# An antibody Fv against orotate phosphoribosyltransferase

The starting design is an antibody Fv modelled with both chains against orotate phosphoribosyltransferase from a Flavobacteriaceae bacterium, possibly just one domain of it.

Target sequence: MRLESSIATLTKPVEEVFEKLTQASTYKLLMPKEASFHVKDDKHFSFKLAGMPVIPLKLELQKPNTQIVMTADGGSVPFELHANLEAIDGETKIQLVFEGNINPMMQMMVKKPLIQFLEVLITNSGKL

Starting design: VH: QVQLQQSGADLVRPGASVKLSCTASGFSITKTAIHWVKQRPEQGLEWIGRINAKKGDTKYAPKFQDKATLTADTSSNTAYLQLSSLTSEDTAVYYCGRISQFDSWGQGTTLTVSS VL: DIVMTQSQKLMSTSVGDRVSITCKASQIVGVELAWYQQKPGQSPKPLIYLVRNRYTGVPDRFTGSGSGTDFTLTINNVQSDDLADYFCLQSINSPHTFGAGTKLELK

Structure prediction before any mutation:
């Protein structure tokens, strides 16, 4: 299962956006306000939405100024969250991508909430 | 402090050409694109195009492809909008703006095309 | 071209009211939606970018909402200083396109 957020254009250069996104604490700015958010260390964080288990994430791979890969840090369902960056005209285009192996029945239940979650994150990327 | 200072109002005859200027201060036009819009009361705001002064490339709305020419002078930190073969339809206020989201606007230049 | 439709051209209101100004896109624009305020004889003032992010100095009584094709600018506790034209911009596709505007006036 692969889901993409909308693309957002940020008013800052890609180097600045990338540097912020390599810090686990930055992802608090992206979360819906109803979410709990906890930083374990500079590469590990977790969040919780009401009615859902805690979701731990690890900052796994960083391609300078182009991509940050976050991976599930445990749990029963392996997935990745990618932050893809592109510099254009002194601005930064950013898109979030979810990739995970989710069975077809579970996909029906989680697709819409997960798309909505990605849209909240990408909309909040204006805070970066 | 980011500012965009545009050239003063101009009155020109049909068939002529005009070159409008937009001088940036507080930032370099080599770091961000400069965008241009046209405003008329009945037509609202229309995006003309943008220039990337560092790369020297431009992009235009199709409606303005044969009307407008965007240039820049990096030494004076100034972007230009040239309008050719002027008609009464070119009577408008023209704005420059910083970046695609227009986080800063120039004060506008009123162009009047009249015989 | 993406058409941005603001269905109300004129809205009459009173100080203290809550007003909602709508903007509908002819195609999905995702989150590349901004709002501007313009008073007579002035350049547009940026209010909101990426649907709901306020620019510095914009009062928190201005809020943006919406997704996909349907977007709303809400002004809570309208002040006399808020009497202006309001318009949206999509910047997802070239050419970038503006709504025709909604004028807010005092009753």
């Amino acid at each position: 299962m692969r889901l993409e957020s909308s693309i957002a254009t940020l008013t800052k250069p890609v180097e600045e956006v990338f540097e912020k996104l390599t810090q686990a604490s930055t992802y608090k700015l992206l979360m819906p306000k109803e979410a709990s958010f906890h930083v374990k260390d500079d590469k590990h964080f977790s969040f919780k939405l009401a009615g859902m288990p805690v979701i731990p994430l690890k900052l796994e791979l960083q391609k300078p100024n182009t991509q940050i890969v976050m991976t599930a840090d445990g749990g029963s369902v392996p997935f990745e969250l990618h932050a893809n960056l592109e510099a254009i005209d002194g601005e930064t285009k950013i898109q979030l991508v979810f990739e995970g192996n989710i069975n077809p029945m579970m996909q029906m239940m989680v697709k819409k909430p997960l798309i909505q979650f990605l849209e909240v994150l990408i909309t909040n990327s204006g805070k970066l | 402090q980011v500012q965009l200072q545009q050239s003063g109002a101009d009155l020109v005859r049909p068939g002529a050409s005009v070159k409008l200027s937009c001088t940036a201060s507080g930032f370099s036009i080599t770091k961000t694109a400069i965008h241009w819009v046209k405003q008329r009361p009945e037509q609202g705001l229309e995006w003309i195009g943008r220039i990337n002064a560092k790369k020297g490339d431009t992009k235009y709305a199709p409606k303005f492809q044969d009307k407008a020419t965007l240039t820049a002078d990096t030494s004076s930190n100034t972007a230009y909008l040239q309008l050719s073969s002027l008609t009464s339809e070119d009577t408008a206020v023209y704005y420059c703006g910083r970046i695609s989201q227009f986080d800063s606007w120039g004060q506008g230049t009123t162009l009047t095309v009249s015989s | 071209d993406i058409v941005m439709t603001q269905s109300q051209k004129l809205m009459s209101t009173s100080v203290g009211d809550r007003v909602s100004i709508t903007c509908k896109a002819s195609q999905i624009v995702g989150v590349e939606l901004a709002w501007y305020q313009q008073k007579p004889g002035q350049s547009p003032k940026p209010l909101i970018y990426l649907v709901r992010n306020r620019y510095t100095g914009v009062p928190d009584r201005f809020t943006g909402s919406g997704s996909g094709t349907d977007f709303t600018l809400t002004i809570n506790n309208v002040q006399s200083d808020d009497l202006a034209d309001y318009f949206c911009l999509q910047s997802i596709n070239s050419p970038h396109t503006f709504g025709a505007g909604t004028k807010l006036e005092l009753k």

Numbering runs sequentially along each chain, without an antibody scheme. Binder residues are marked heavy or light, and all others are the target's.

The heavy chain gathers around two target acids, Asp89 in a loop and Glu91 in a strand. The light chain covers the strand at Ala8 and Thr9 and the helix at Thr123 and Gly126. All structures, and all verdicts on whether a mutation helps or harms binding, come from computation rather than experiment. Each mutant is compared with the parent sequence, the best design so far.

## The acidic loop and the neighbouring strands

Problem: Is predicted binding lower or higher after heavy Ala33→Asp/heavy Arg50→His/heavy Ile99→Ala?

Solution: Much lower, and the parent sequence stays. Heavy Arg50 forms a salt bridge with Asp89, which histidine hardly reaches. Heavy Asp33 loses alanine's backbone hydrogen bond to Asp89 and sets a negative charge beside it. Heavy Ala99 touches Thr11 but no longer Glu91. Poorer charge matching is a plausible cause, though the mutations are not separated.

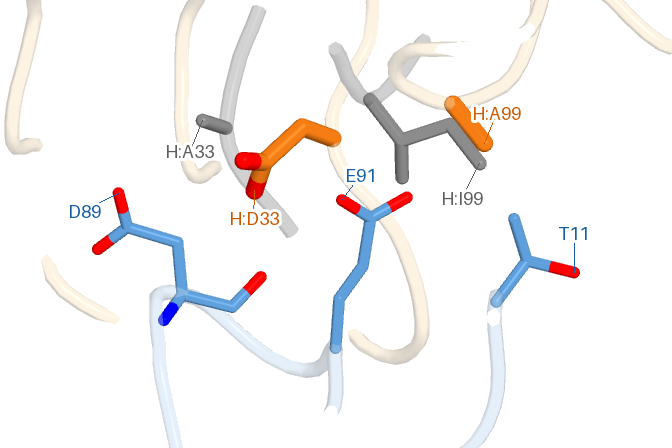
Heavy Ala33→Asp/heavy Ile99→Ala near Thr11, Asp89 and Glu91, with old side chains gray, new ones orange and target residues blue. Each close-up shows one of several predicted models, with close polar atoms joined by dashes; a bond that most other predictions lack is treated as absent in the text.

Problem: Is the heavy Thr32→Arg/light Val31→Ile mutant likely to gain or lose affinity?

Solution: It is predicted to gain, and both mutations are carried forward. Heavy Thr32 only grazes Asp89, whereas the longer arginine hydrogen-bonds to the backbones of Thr11 and Gly90. Light Ile31 keeps valine's contact with Ala8 and exchanges Ser6 for the nonpolar Ile122. Either mutation could account for the gain.

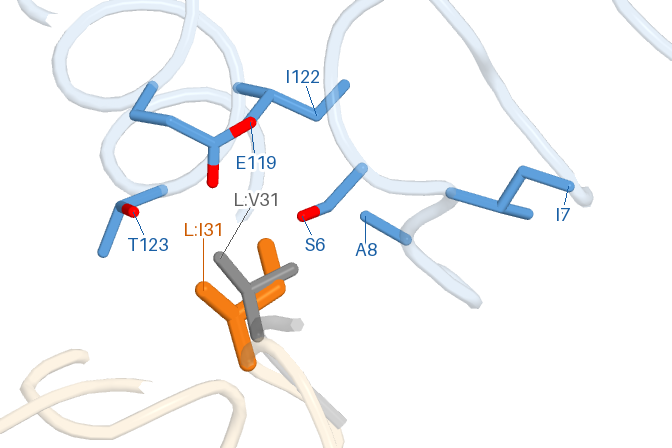
Light Val31→Ile among target Ser6, Ala8, Ile122 and Thr123.

Problem: Does the heavy Asn52→Val/light Ile31→Ser/light Tyr49→Arg mutant retain less predicted affinity than the parent sequence?

Solution: Yes, far less, so it is dropped. Heavy Val52 rests against Asp89 but cannot supply asparagine's hydrogen bond. Light Ser31 trades packing on Ala8 and Ile122 for a bond to the Ile7 backbone. Light Arg49 still bonds to the Gly126 backbone but lacks the ring's contacts with Thr11 and Gly126. One new hydrogen bond apparently cannot repay these losses.

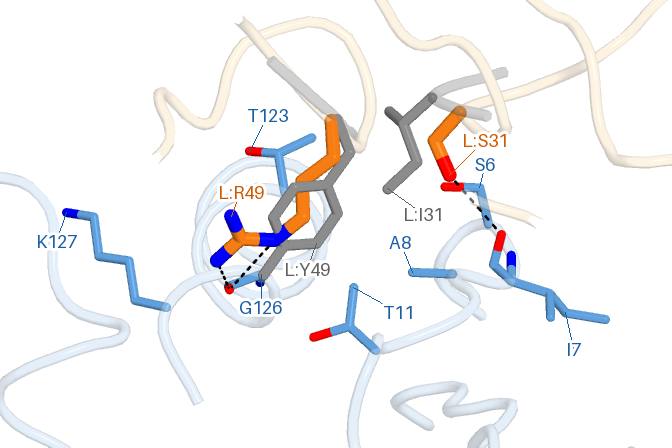
Light Ile31→Ser/light Tyr49→Arg with target Ile7, Ala8, Thr11 and Gly126.

Problem: Consider heavy Gln101→His. Does it raise, lower or preserve modelled binding?

Solution: It raises it, and histidine joins the parent sequence. Both residues hydrogen-bond to the Thr9 backbone and lie against Thr11, so the contacts do not explain the gain.

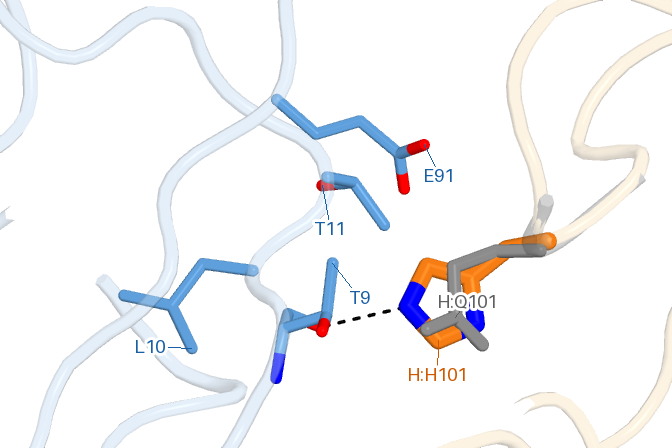
Heavy Gln101→His beside target Thr9, Leu10, Thr11 and Glu91.

## Around CDR-H3, Thr11 and Glu91

Problem: Is computed binding lower or higher after heavy Ile99→Val/heavy Asp103→Lys/light Asn53→Leu?

Solution: Far lower, and nothing is kept. In the parent sequence, heavy Ile99 contacts Thr11 and Glu91, heavy Asp103 brushes Thr11, and light Asn53 bonds to the Thr123 backbone. A leucine side chain cannot make that bond, but the mutant cannot be placed reliably, so its contacts are unknown.

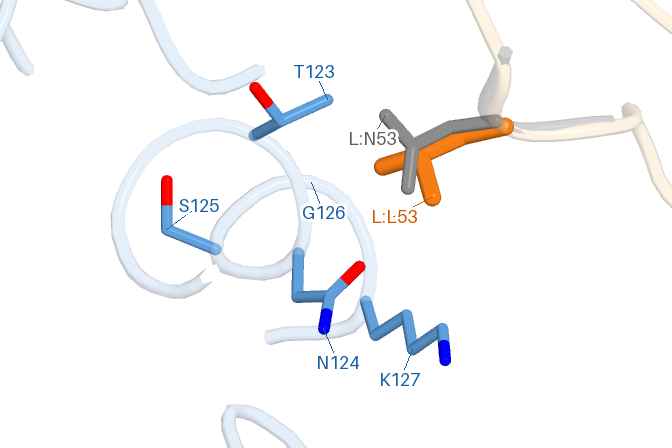
Light Asn53→Leu laid onto the parent's pose, near target Thr123, Gly126 and Lys127.

Problem: Should the heavy Ile99→Arg mutant be expected to gain or lose affinity?

Solution: It is expected to lose a great deal and is set aside. Arginine keeps isoleucine's contacts with Thr11 and Glu91 and adds a bond to the Thr11 backbone. However, heavy Arg32 loses its bond to Gly90, while heavy His101 and light Tyr49 come away from Thr11. A positive charge looks attractive near Glu91, but this long side chain seems to crowd its neighbours.

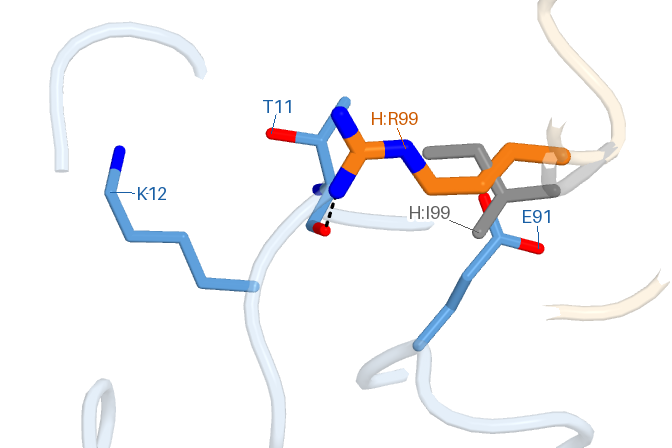
Heavy Ile99→Arg with target Thr11, Lys12 and Glu91.

Problem: Does the heavy Thr58→Ala/heavy Ile99→Gly/light Ile92→Asp mutant retain less modelled affinity than the parent sequence?

Solution: No, it holds more, and all three mutations are kept. Heavy 58 and light 92 make no lasting target contact before or after. Heavy Gly99 gives up isoleucine's packing and only skims Glu91. Meanwhile heavy Arg32 exchanges its Gly90 bond for packing on Thr11 and a salt bridge with Glu91. Heavy Ala33 loses its backbone bond to Asp89, but the like-charge approach of heavy Asp57 to that acid also disappears. Glycine may make room for the arginine, although its contribution is not isolated.

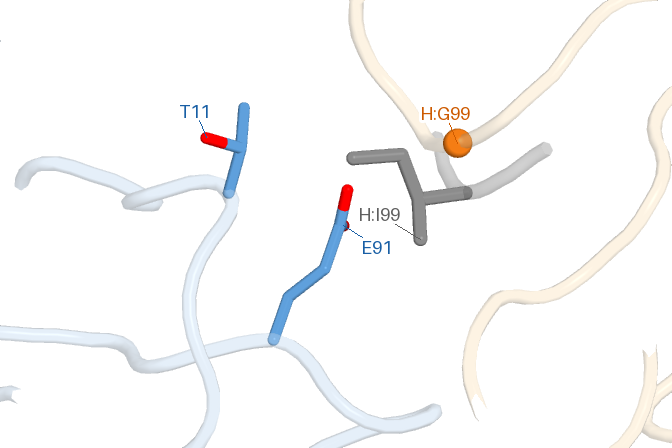
Heavy Ile99→Gly next to target Thr11 and Glu91.

Problem: Consider heavy Gly99→Asn. Does it raise, lower or preserve predicted binding?

Solution: It lowers it sharply, so glycine stays. Glycine has only marginal contact with Glu91, and the mutant yields no trustworthy pose for comparison. The site may have little tolerance for a polar side chain, or may benefit from glycine's backbone flexibility.

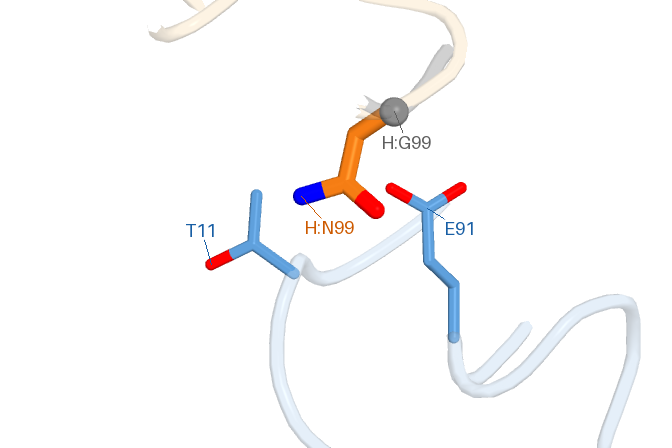
Heavy Gly99→Asn laid onto the parent's pose, with target Thr11 and Glu91.

## The Asp89 loop and the Ala8 strand

Problem: Is modelled binding lower or higher after heavy Lys31→Arg/heavy Arg50→Asp/light Gly30→Asp?

Solution: Much lower, and the parent sequence stands. Heavy Lys31 sits at the fringe of Asp89 and Gly90, light Gly30 at the fringe of Ser6, and heavy Arg50 pairs with Asp89. An acid replacing that arginine would plausibly repel Asp89, but there is no dependable mutant structure to confirm it.

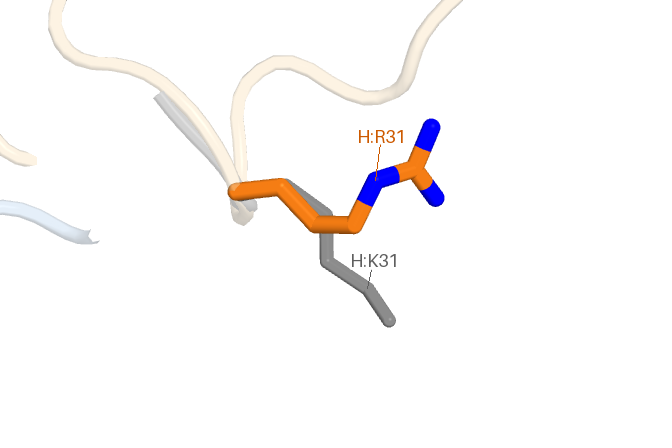
Heavy Lys31→Arg laid onto the parent's pose, with no target residue close enough to draw.

Problem: Is the heavy Arg50→Gly mutant likely to gain or lose affinity?

Solution: It is predicted to lose, and arginine is retained. Glycine removes both the salt bridge and the packing with Asp89, and heavy Ala33 also loses touch with that acid. New contacts from heavy Asn52 to Asp89 and light Arg52 to the Val120 backbone apparently fall short of replacing the charge pair.

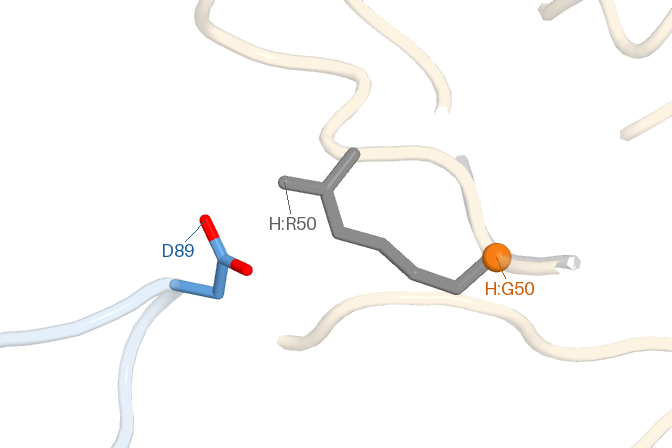
Heavy Arg50→Gly opposite target Asp89.

Problem: Does the light Leu50→Ser mutant retain less computed affinity than the parent sequence?

Solution: Yes, much less, and it is discarded. Leucine sits against Ala8, whereas the small, polar serine merely brushes Thr123. Heavy Arg32 also loses its bond to Thr11, and light Glu32 its packing on Thr9. Nonpolar cover over Ala8 may help steady the wider interface.

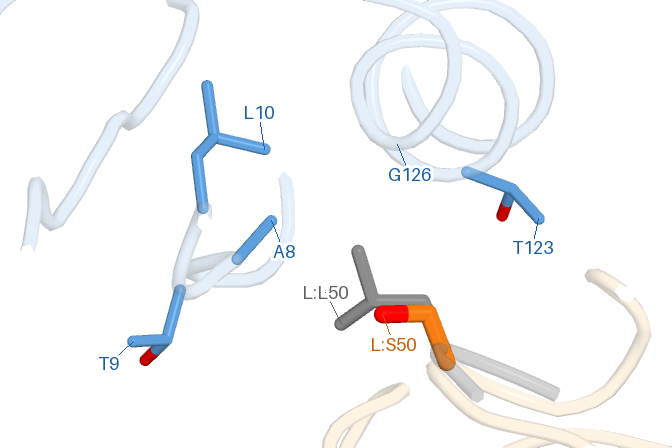
Light Leu50→Ser near target Ala8, Thr9 and Thr123.

Problem: Consider heavy Asp103→Glu/light Gly30→Ala. Does the pair raise, lower or preserve predicted binding?

Solution: It lowers it, so neither is kept. Heavy Glu103 packs against and hydrogen-bonds to Thr11, which aspartate scarcely reaches, but also brings its charge close to Glu91. Light Ala30, like glycine, only grazes Ser6. Repulsion may outweigh the added contacts, though neither mutation is tested alone.

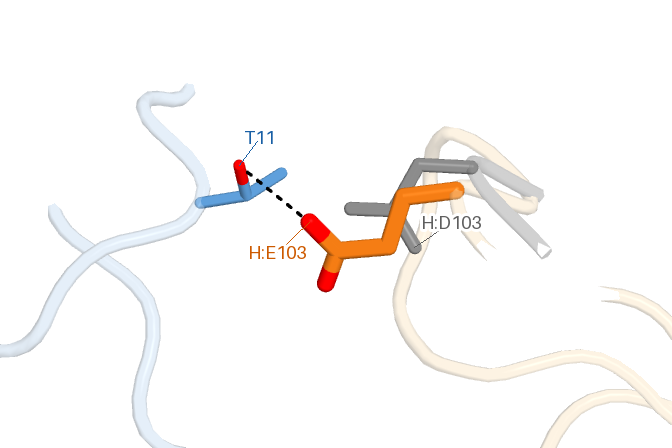
Heavy Asp103→Glu beside target Thr11.

## The helix and the interface rim

Problem: Is predicted binding lower or higher after light Asn53→Tyr?

Solution: Lower, and asparagine stays. Tyrosine preserves the bond to the Thr123 backbone and the contact with Gly126, and extends to Lys127. Light Tyr49, however, loses its packing on Gly126, suggesting that the two rings compete for space.

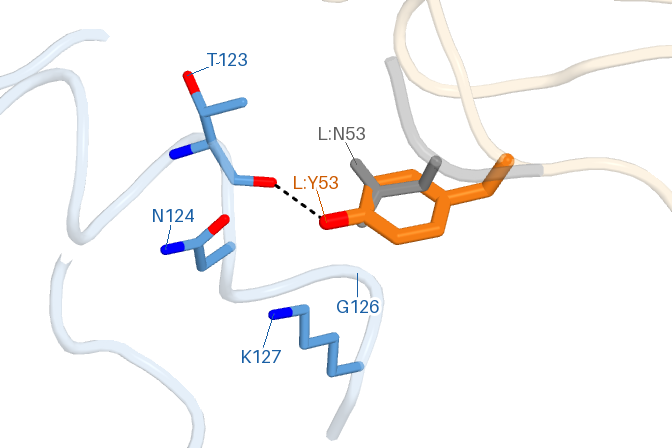
Light Asn53→Tyr along target Thr123, Asn124, Gly126 and Lys127.

Problem: Is the light Ile31→Arg/light Tyr49→Trp/light Asn53→Arg mutant likely to gain or lose affinity?

Solution: A large loss is predicted, leaving the parent sequence unchanged. Light Arg31 gains a salt bridge with Glu119 and a hydrogen bond to Thr123 but abandons Ala8. Light Trp49 lies on Thr11 and Gly126 without tyrosine's bond to the Gly126 backbone. Light Arg53 loses the Thr123 backbone bond and approaches the similarly charged Lys127. Together these costs probably exceed the gains.

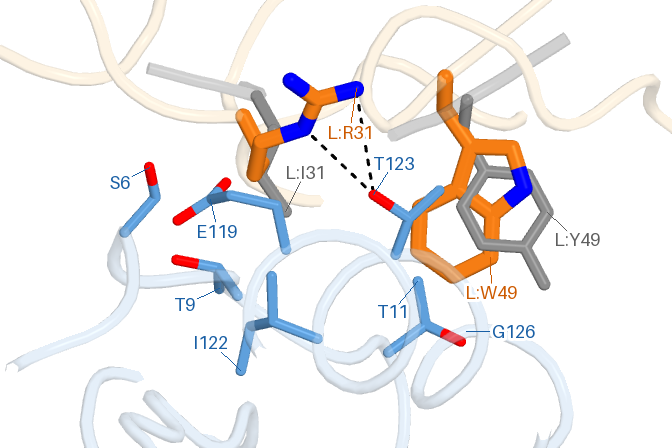
Light Ile31→Arg/light Tyr49→Trp with target Thr11, Glu119, Ile122, Thr123 and Gly126.

Problem: Does the light Leu50→Asn mutant retain less predicted affinity than the parent sequence?

Solution: Yes, far less, and leucine remains. Asparagine bonds to the Thr9 backbone, and light Glu32 gains a salt bridge with Lys93, but leucine's packing on Ala8 is gone. Since asparagine is near leucine in size and fares poorly like serine, nonpolar character seems to matter here.

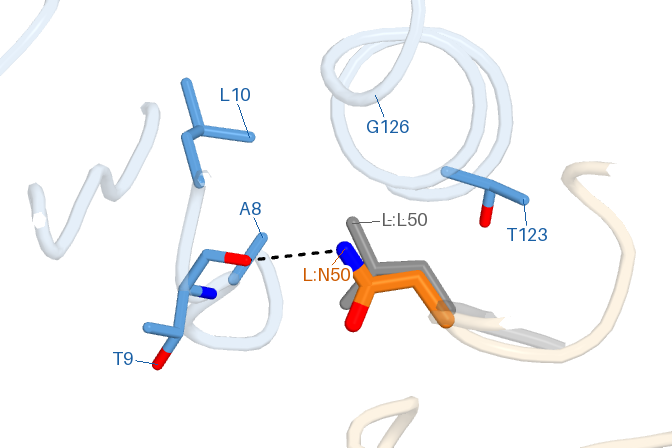
Light Leu50→Asn near target Ala8, Thr9 and Leu10.

Problem: Consider heavy Lys31→Tyr. Does it raise, lower or preserve computed binding?

Solution: It lowers it greatly, and lysine is kept. Lysine has only glancing contact with Asp89 and Gly90, and the mutant's placement is uncertain, so contacts do not explain the drop. Positive charge near the acidic loop may help from a distance.

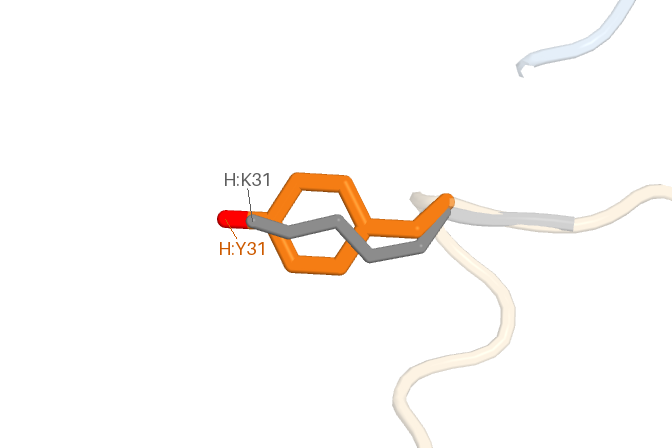
Heavy Lys31→Tyr laid onto the parent's pose, with no target residue near enough to show.

Problem: Is modelled binding lower or higher after heavy Ala33→Leu/heavy Asp103→Ser/light Asn53→Lys?

Solution: Far lower, and the mutant is dropped. The binder shifts on the target. Heavy Leu33 meets Lys12, Pro13 and Glu16 instead of Asp89, and heavy Ser103 loses aspartate's faint contact with Thr11. Light Lys53 leaves Thr123 and Gly126 for Gln23 and a salt bridge with Asp42. Heavy Arg32 no longer pairs with Glu91. The new contacts seem a poor substitute, but no single mutation can be blamed.

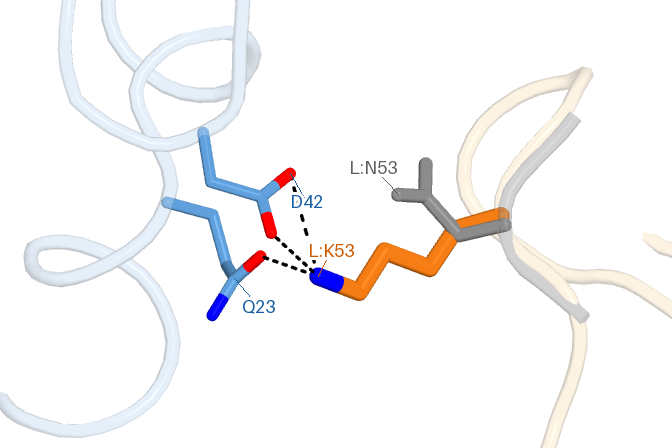
Light Asn53→Lys near target Gln23 and Asp42, with the parent laid onto the new pose.

## The whole interface

The best design carries heavy Thr32→Arg/heavy Thr58→Ala/heavy Ile99→Gly/heavy Gln101→His/light Val31→Ile/light Ile92→Asp. It is predicted to bind far better than the start, with a confidently modelled interface.

Final design: VH: QVQLQQSGADLVRPGASVKLSCTASGFSITKRAIHWVKQRPEQGLEWIGRINAKKGDAKYAPKFQDKATLTADTSSNTAYLQLSSLTSEDTAVYYCGRGSHFDSWGQGTTLTVSS VL: DIVMTQSQKLMSTSVGDRVSITCKASQIVGIELAWYQQKPGQSPKPLIYLVRNRYTGVPDRFTGSGSGTDFTLTINNVQSDDLADYFCLQSDNSPHTFGAGTKLELK

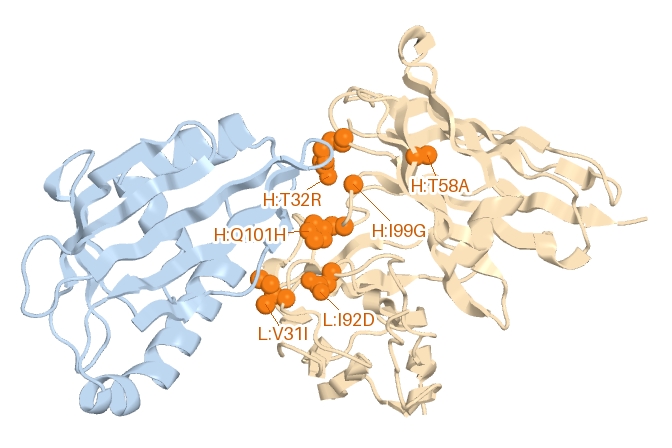
The final complex, with the target pale blue, the binder pale orange and side chains that differ from the start as orange spheres.

At the target's acids, the predictions favor positive charge and hydrogen bonding. Heavy Arg50 and heavy Asn52 hold Asp89, while heavy Arg32 and heavy Ser100 hold Glu91. Nearby, they favor keeping lysine at heavy 31 and glycine at heavy 99.

Along the strand, they favor nonpolar side chains over Ala8, namely light Leu50 and, less certainly, light Ile31. Heavy His101 and light Glu32 supply hydrogen bonds to Thr9. At the helix, they favor neutral donors, with light Tyr49 and light Asn53 bonding to the backbones of Gly126 and Thr123.

The predictions disfavor polar replacements at light 50, arginine or asparagine at heavy 99, and tyrosine at light 53 or heavy 31. Combined mutants also caution against acids near Asp89 or Glu91 and positive charge beside Lys127. An added hydrogen bond or salt bridge often fails to improve predicted binding when it costs existing packing.